# Antibody substitutions at the surface of a 2Fe-2S ferredoxin

The target is a bacterial 2Fe-2S ferredoxin-type domain-containing protein.

Target sequence: MTMVTFISADGENRLEVDAPAGAVLLEVAQAAGQPLEGTCEGQMACSTCHVIVDAADFDRLPRASEDEEDMLDLAAAATRTSRLACQIILSEQLDALTVRIPGEFNNMQGM

Starting antibody Fv, numbered sequentially along each chain: VH: EVQLQESGPSLVKPSQTLSLTCSVTGDSVSNYEWSWIRKFPGNKLEYMGYIDSFGDTNYHPSLKSRISITRDTSKNQYYLQLNSVTTEDTATYYCARVYSSYWGQGTSVTVSS VL: DIVLTQSPATLSVTPGDSVSLSCRASQSISYSLHWYQQKSHESPRLLIKYINMRESGIPSRFSGSGSGTDFTLSINSVETEDFGMYFCQQDFQNQSTFGGGTKLEIK

Co-folded model of the target and the binder:
Amino acid sequence: MTMVTFISADGENRLEVDAPAGAVLLEVAQAAGQPLEGTCEGQMACSTCHVIVDAADFDRLPRASEDEEDMLDLAAAATRTSRLACQIILSEQLDALTVRIPGEFNNMQGM
Amino acid sequence: EVQLQESGPSLVKPSQTLSLTCSVTGDSVSNYEWSWIRKFPGNKLEYMGYIDSFGDTNYHPSLKSRISITRDTSKNQYYLQLNSVTTEDTATYYCARVYSSYWGQGTSVTVSS
Amino acid sequence: DIVLTQSPATLSVTPGDSVSLSCRASQSISYSLHWYQQKSHESPRLLIKYINMRESGIPSRFSGSGSGTDFTLSINSVETEDFGMYFCQQDFQNQSTFGGGTKLEIK
Repeated sequence: MTMVTFISADGENRLEVDAPAGAVLLEVAQAAGQPLEGTCEGQMACSTCHVIVDAADFDRLPRASEDEEDMLDLAAAATRTSRLACQIILSEQLDALTVRIPGEFNNMQGM
Repeated sequence: EVQLQESGPSLVKPSQTLSLTCSVTGDSVSNYEWSWIRKFPGNKLEYMGYIDSFGDTNYHPSLKSRISITRDTSKNQYYLQLNSVTTEDTATYYCARVYSSYWGQGTSVTVSS
Repeated sequence: DIVLTQSPATLSVTPGDSVSLSCRASQSISYSLHWYQQKSHESPRLLIKYINMRESGIPSRFSGSGSGTDFTLSINSVETEDFGMYFCQQDFQNQSTFGGGTKLEIK
């Protein structure tokens, strides 16, 4: 089980949920009512599932693919520890994961 | 067209506070992470710290007691303060968007009596 | 602190040569190793992130390799615009450091 912590964009709200190994973070977030859309249905065609991973946890995740990095370049407020929640699979070895929800999504269709 | 420009004094006396400004155009300082890096004589780079999109800071441990990074989103600027400077703080100071090639041109600061 | 040791300190080459620049970490830094170029009178430019991911606009003659503690920047057929300083940077566990740099200069 991984203890996933979601922190709101303003930092004022914190939600902790347990998720099993193999769970996709986007699905965990959506089930927990977090404002992540994933309009590309997890196919990495957009950046609407952008989360900011806590710096202490970031290096415990597998490296993002080149395709994920390219999509993150389009995300509003992307940082060094930004990831796409649709690309994060919770591993057996991950006991905790803290992510922060950015306040705005990059709307690629409104470009 | 993201552009960063450092400004501030080129000469500071020992024991004073070094204060630098980074003016940002093409991006909002409310987004991304914004850092200060310095290059010493002899081409050594030191990562000093950053301010993130939430306004939280992270500092190099050796500087933690005397560094402050802040921002003013209405002016689209962020700032470095380094207290109690010595001649060993003489360097070229860069502001940079973290994880990018968007760096300022650098400003040379000499700490001398 | 994680120390990055770059070697050689200076590398003198003729345009057209192929070169390799070394960066060695004092402990494993996983994949959190990046390469910057700084030409004379310019600001640093990010070349490669996460060992081998070339940034947009960076020529294909630049490539990165390595893992764990030993990393290499390769330049296949050096061009005159490539001369300058090269730095590795690590940011493992939110504590960033730079290597001492390698100067690539014309022979």

All structures and outcomes here are model predictions rather than experimental results.

## The rim of the interface and the central arginine

The first mutant changes heavy-chain F to Y at position 54, light-chain Y to W at position 31 and light-chain N to G at position 94. This sequence is predicted to bind far more loosely than the template, the best design so far. In the template, F54 rests against target I52 and R100, Y31 hydrogen-bonds to the target L61 backbone beside P62 and R63, and N94 touches target A55. Tryptophan lacks tyrosine's hydroxyl and glycine has no side chain, but without a reliable model of the complex, no one substitution can be blamed.

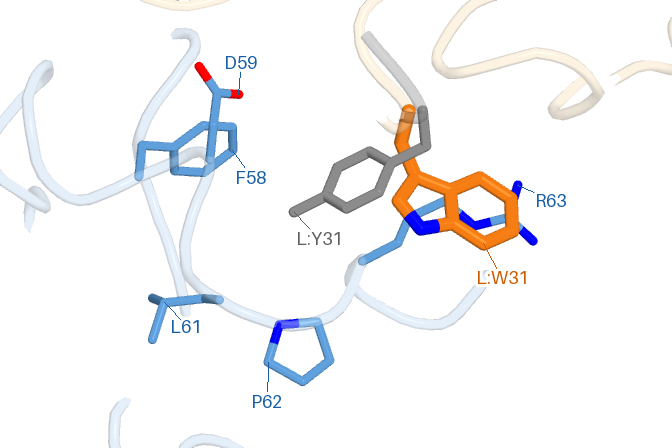
Light-chain Y to W at position 31, overlaid on the template's pose near target L61, P62 and R63, with the old side chain gray, the new one orange and target residues blue. Each close-up shows one of several predicted models, with close polar atoms joined by dashes; the text follows the consensus of the predictions, so the two can differ.

Next come heavy-chain E to N at position 33, light-chain N to D at position 52 and light-chain D to Y at position 91. The binder bearing them is predicted to underperform the template badly. Originally, E33 touches target T79, N52 hydrogen-bonds to target R63, and D91 forms a salt bridge with target R80. Losing that charge pair is a plausible cause, though the mutant cannot be placed with confidence.

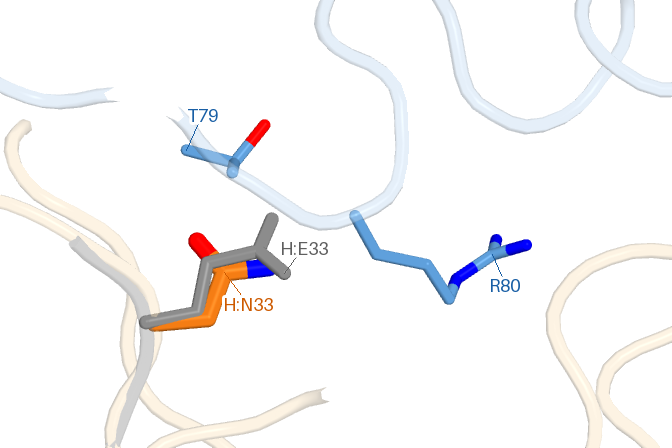
Heavy-chain E to N at position 33, overlaid on the template's pose near target T79 and R80.

Carrying heavy-chain N to R at position 31, light-chain Y to K at position 31 and light-chain D to N at position 91, the binder is severely impaired in predicted binding. Its docking is again unresolved. The substitutions replace an asparagine touching target A77, remove the ring beside target P62 and R63, and neutralize the partner of target R80. Putting lysine near an arginine may add repulsion, but these effects cannot be separated.

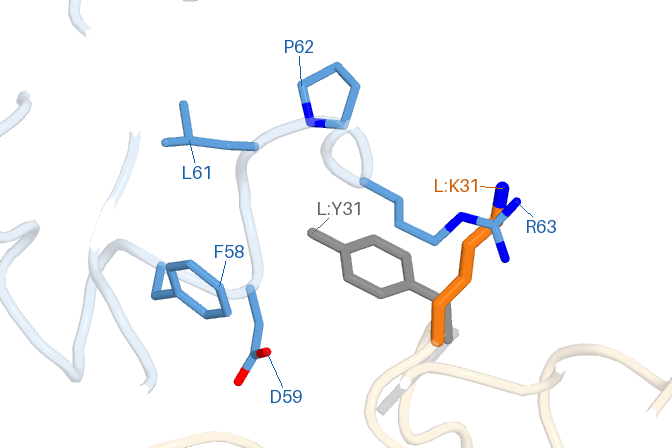
Light-chain Y to K at position 31, overlaid on the template's pose near target L61, P62 and R63.

## The target's exposed backbone and R63

The mutant with heavy-chain Y to R at position 32, heavy-chain F to Y at position 54 and light-chain N to D at position 52 is predicted to bind more favorably than the template. Where Y32 leaned on target A77 and A78, R32 hydrogen-bonds to the backbone of target D73 and A75. Arginine's long, hydrogen-donating side chain suits the exposed carbonyls at a helix end. Y54 stays against target I52 and gains a bond to the target G103 backbone, while D52 turns a hydrogen bond with target R63 into a salt bridge.

Heavy-chain E33 and S53 also gain bonds to the target backbone, although light-chain Y50 and M53 lose packing against target R63. Credit belongs to the combination, which becomes the template. Notice that Y54 and D52 each appeared in an earlier mutant predicted to be weaker, so a poor combination can contain usable parts.

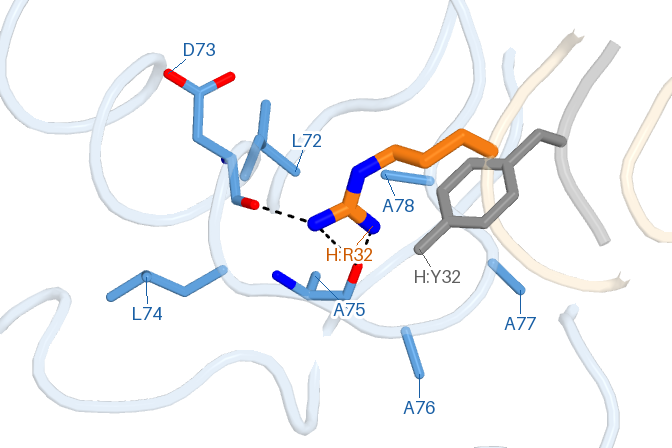
Heavy-chain Y to R at position 32, beside the target stretch from L72 to A78.

## The light-chain flank and CDR-H3

The sequence containing light-chain I to V at position 29 is predicted to bind about as tightly as the template. Neither side chain makes lasting contact with the target, so trimming a methyl group probably matters little. Heavy-chain R32 picks up contact with target A78, but the template stays.

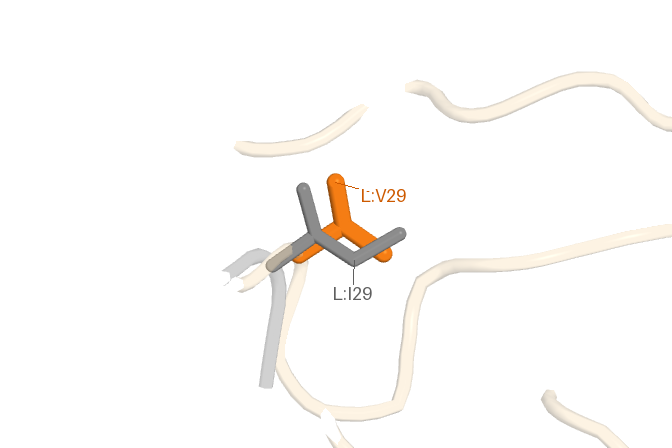
Light-chain I to V at position 29, with no target residue close enough to draw.

The binder bearing heavy-chain Y to R at position 99 and light-chain M to Q at position 53 falls far below the template in the predictions. Y99 lies against target R80 and M53 against target E66, and the mutant yields no dependable pose. An arginine facing R80 would be expected to repel it, though the more polar glutamine could also contribute.

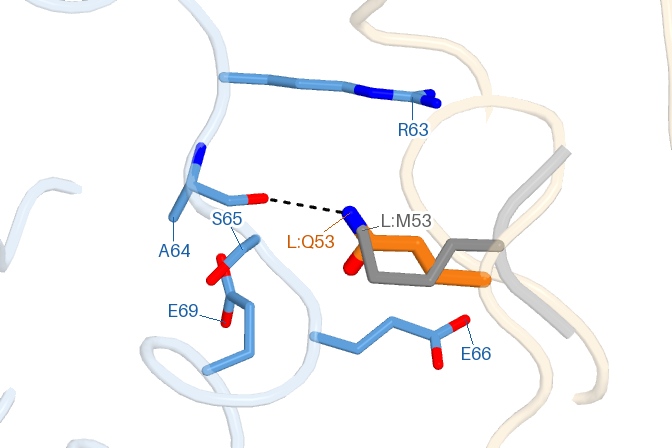
Light-chain M to Q at position 53, near target R63, S65 and E66.

With light-chain S to G at position 30, predicted binding is essentially unchanged. Serine only grazes target D59, so glycine apparently gives up little. Heavy-chain Y54 gains contact with target R100 and light-chain Y31 loses a bond to the target F58 backbone. The substitution is not kept.

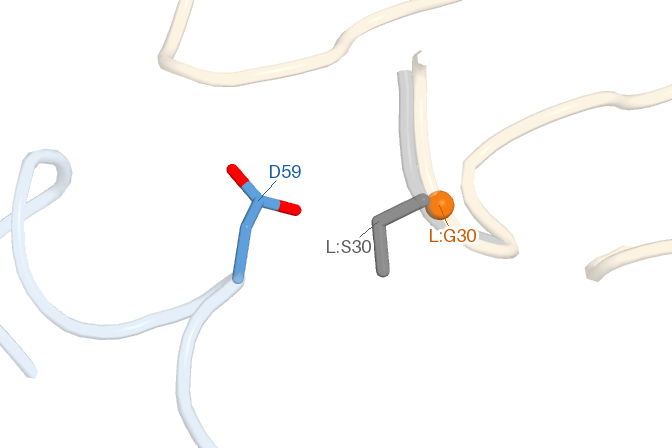
Light-chain S to G at position 30, near target D59.

In the modelled complex, heavy-chain Y to F at position 99 gives more favorable binding than the template. Both rings lie against target R80, and the hydroxyl, which bonded to target E69 in the starting design, has no such partner in this template. Its removal accompanies a rearrangement: light-chain Y50 gains packing against target R63 and R80 and a hydrogen bond to R80, while light-chain D91 and N94 lose some contacts with R80. The gain may therefore come from how the neighbors settle around that arginine. F99 is carried forward.

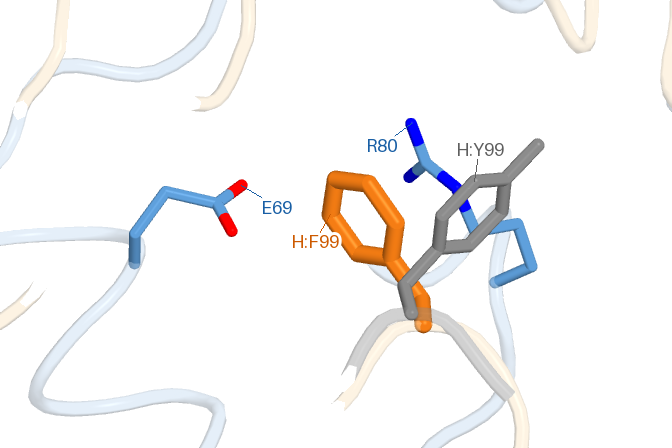
Heavy-chain Y to F at position 99, near target E69 and R80.

The next mutant combines three light-chain substitutions: S to Y at position 30, M to K at position 53 and F to M at position 92. It is predicted to bind much more loosely. In the template, S30 brushes target D59, F92 rests on that same residue, and M53 touches target E66. Lysine might seem a natural partner for E66, but target R63 is also nearby. Crowding or lost packing at D59 is another possibility, and no trustworthy pose is available to decide.

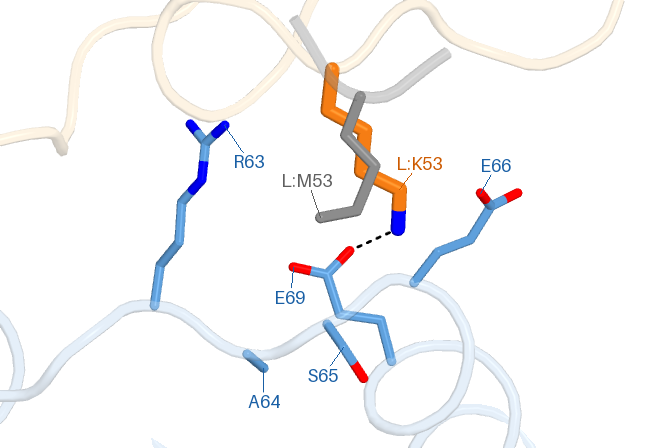
Light-chain M to K at position 53, near target R63 and E66.

## The heavy-chain loops and their neighbors

The binder bearing heavy-chain N to L at position 31 is predicted to perform like the template. Leucine keeps the backbone-to-backbone bond with target A77 and trades asparagine's side-chain bond there for contact with target F105. Heavy-chain Y54 also reaches F105, while heavy-chain R32 loses its bond to target D73 and light-chain Y50 its packing on target R80. Gains and losses seem to cancel, and N31 stays.

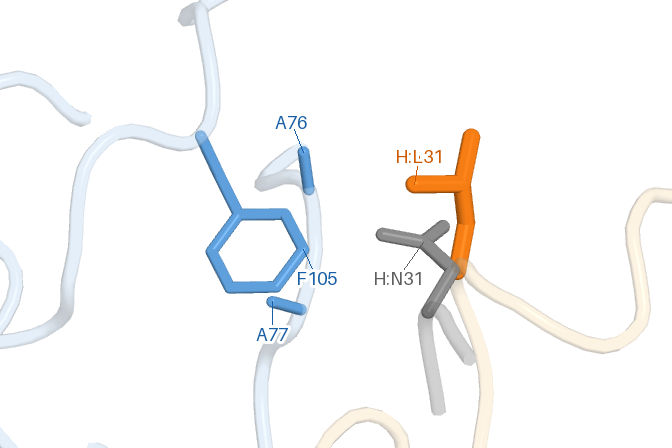
Heavy-chain N to L at position 31, near target A76, A77 and F105.

Carrying heavy-chain R to H at position 32, heavy-chain E to K at position 33 and light-chain R to H at position 54, the binder is greatly impaired in predicted binding. Histidine may be too short for the target D73 and A75 backbone that R32 reaches. Lysine reverses the charge of E33, which touches target T79 and bonds to the R80 backbone. Light-chain R54 only skims target E66, making the heavy-chain pair the likelier cause, though the mutant's placement is too uncertain to confirm this.

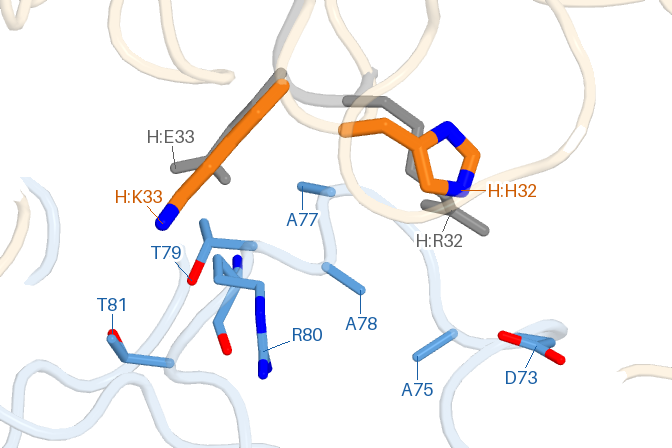
Heavy-chain R to H at position 32 and E to K at position 33, overlaid on the template's pose near target D73, A75, T79 and R80.

The mutant with heavy-chain S to R at position 30 and heavy-chain Y to R at position 50 is predicted to bind more favorably than the template. Neither position holds a steady target contact before or after. Elsewhere, light-chain N94 gains packing against target R80 and T81, and heavy-chain N31 loses its side-chain bond to target A77. These contacts do not clearly explain the improvement, though long-range attraction to an acidic target is conceivable. Both arginines join the template.

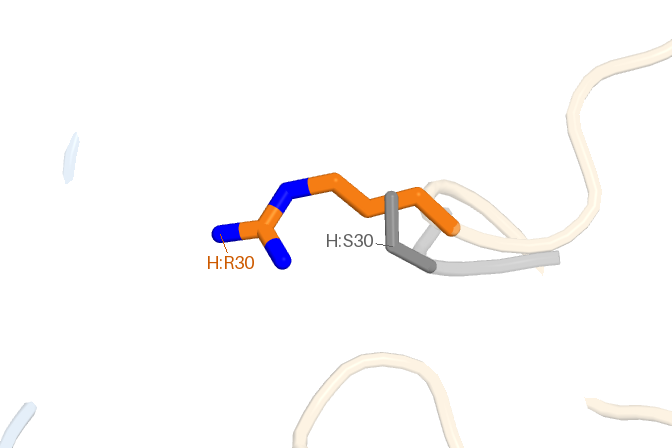
Heavy-chain S to R at position 30, with no target residue close enough to draw.

## Around target R80, A75 and D59

The sequence containing heavy-chain E to A at position 33 and light-chain Y to D at position 50 is predicted to bind far more loosely, with no convincing docked arrangement. Alanine cannot reproduce E33's bond to the target R80 backbone. Light-chain Y50 lies against target R63, E69 and R80 and hydrogen-bonds to each. Aspartate removes that bridging ring and brings negative charge near E69. Either substitution could account for the decline.

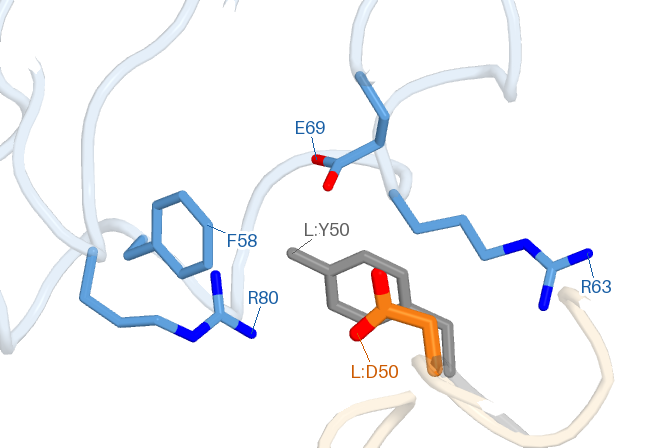
Light-chain Y to D at position 50, overlaid on the template's pose near target F58, R63, E69 and R80.

Another mutant makes three heavy-chain substitutions: R to Y at position 32, Y to L at position 54 and F to I at position 99. It is predicted to underperform the template by a wide margin, and its pose is uncertain. Restoring Y32 probably forfeits the bonds to the target D73 and A75 backbone. The other substitutions replace flat rings with branched side chains, which may fit less well against target I52, R100 and R80.

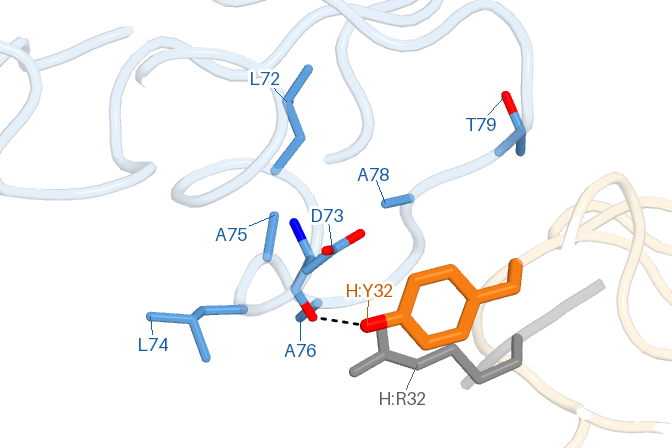
Heavy-chain R to Y at position 32, near target D73, A75 and A78.

With only heavy-chain R to M at position 32, the binder is sharply impaired in predicted binding. Methionine is long and flexible but cannot donate arginine's hydrogen bonds, and it merely brushes target A75 and A78. Heavy-chain V98 and F99 lose their packing against target R80, and heavy-chain R50 comes close to that like charge. New light-chain contacts with target E69 and F58 do not compensate. This isolated substitution suggests that R32's backbone bonds help hold the wider interface in place.

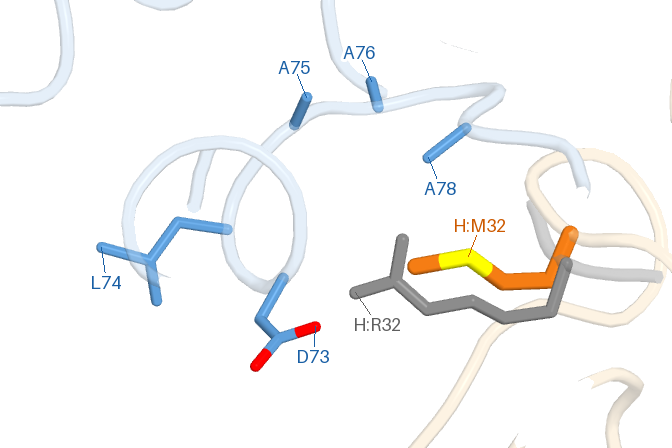
Heavy-chain R to M at position 32, near target D73, A75 and A78.

The mutant with light-chain S to A at position 30 is predicted to bind about as favorably as the template. Both side chains make only glancing contact with target D59. As with glycine, the serine hydroxyl appears dispensable, and the template is retained.

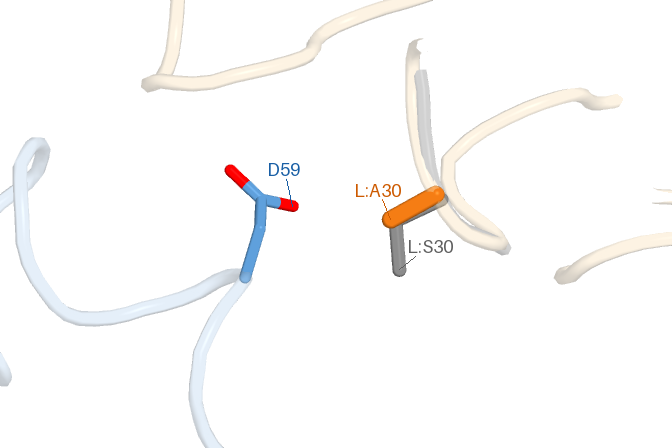
Light-chain S to A at position 30, near target D59.

## The whole interface

The best design carries heavy-chain R30, R32, R50, Y54 and F99 with light-chain D52. It is predicted to bind far better than the starting design, with moderate confidence in the modelled interface.

Final sequence: VH: EVQLQESGPSLVKPSQTLSLTCSVTGDSVRNREWSWIRKFPGNKLEYMGRIDSYGDTNYHPSLKSRISITRDTSKNQYYLQLNSVTTEDTATYYCARVFSSYWGQGTSVTVSS VL: DIVLTQSPATLSVTPGDSVSLSCRASQSISYSLHWYQQKSHESPRLLIKYIDMRESGIPSRFSGSGSGTDFTLSINSVETEDFGMYFCQQDFQNQSTFGGGTKLEIK

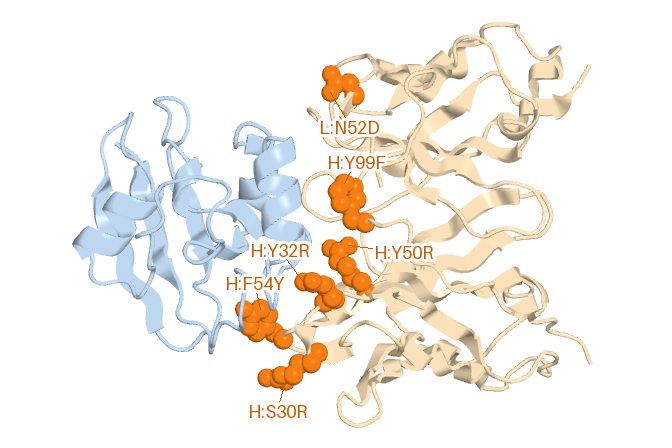
The final complex, with the target pale blue, the binder pale orange and side chains that differ from the start as orange spheres.

The predictions favor a long hydrogen-bond donor, arginine, at heavy-chain position 32 to reach the target D73 and A75 backbone. Around target R80 they favor rings and acids: heavy-chain F99 and E33, and light-chain Y50 and D91. Target R63 pairs with light-chain D52 and Y31, target R100 with heavy-chain D56 and Y54, and target E69 with light-chain K49. Single substitutions directly support R32 over methionine and F99 over tyrosine; the other preferences rest on combinations or modelled contacts.

Heavy-chain R30 and R50 are favored as a pair, for unclear reasons. There appears to be room for valine at light-chain position 29, small residues at light-chain position 30 and leucine at heavy-chain position 31. The predictions argue against giving up heavy-chain R32 and, less decisively, against removing the acids or rings around target R80 or placing positive charge directly against the target's arginines.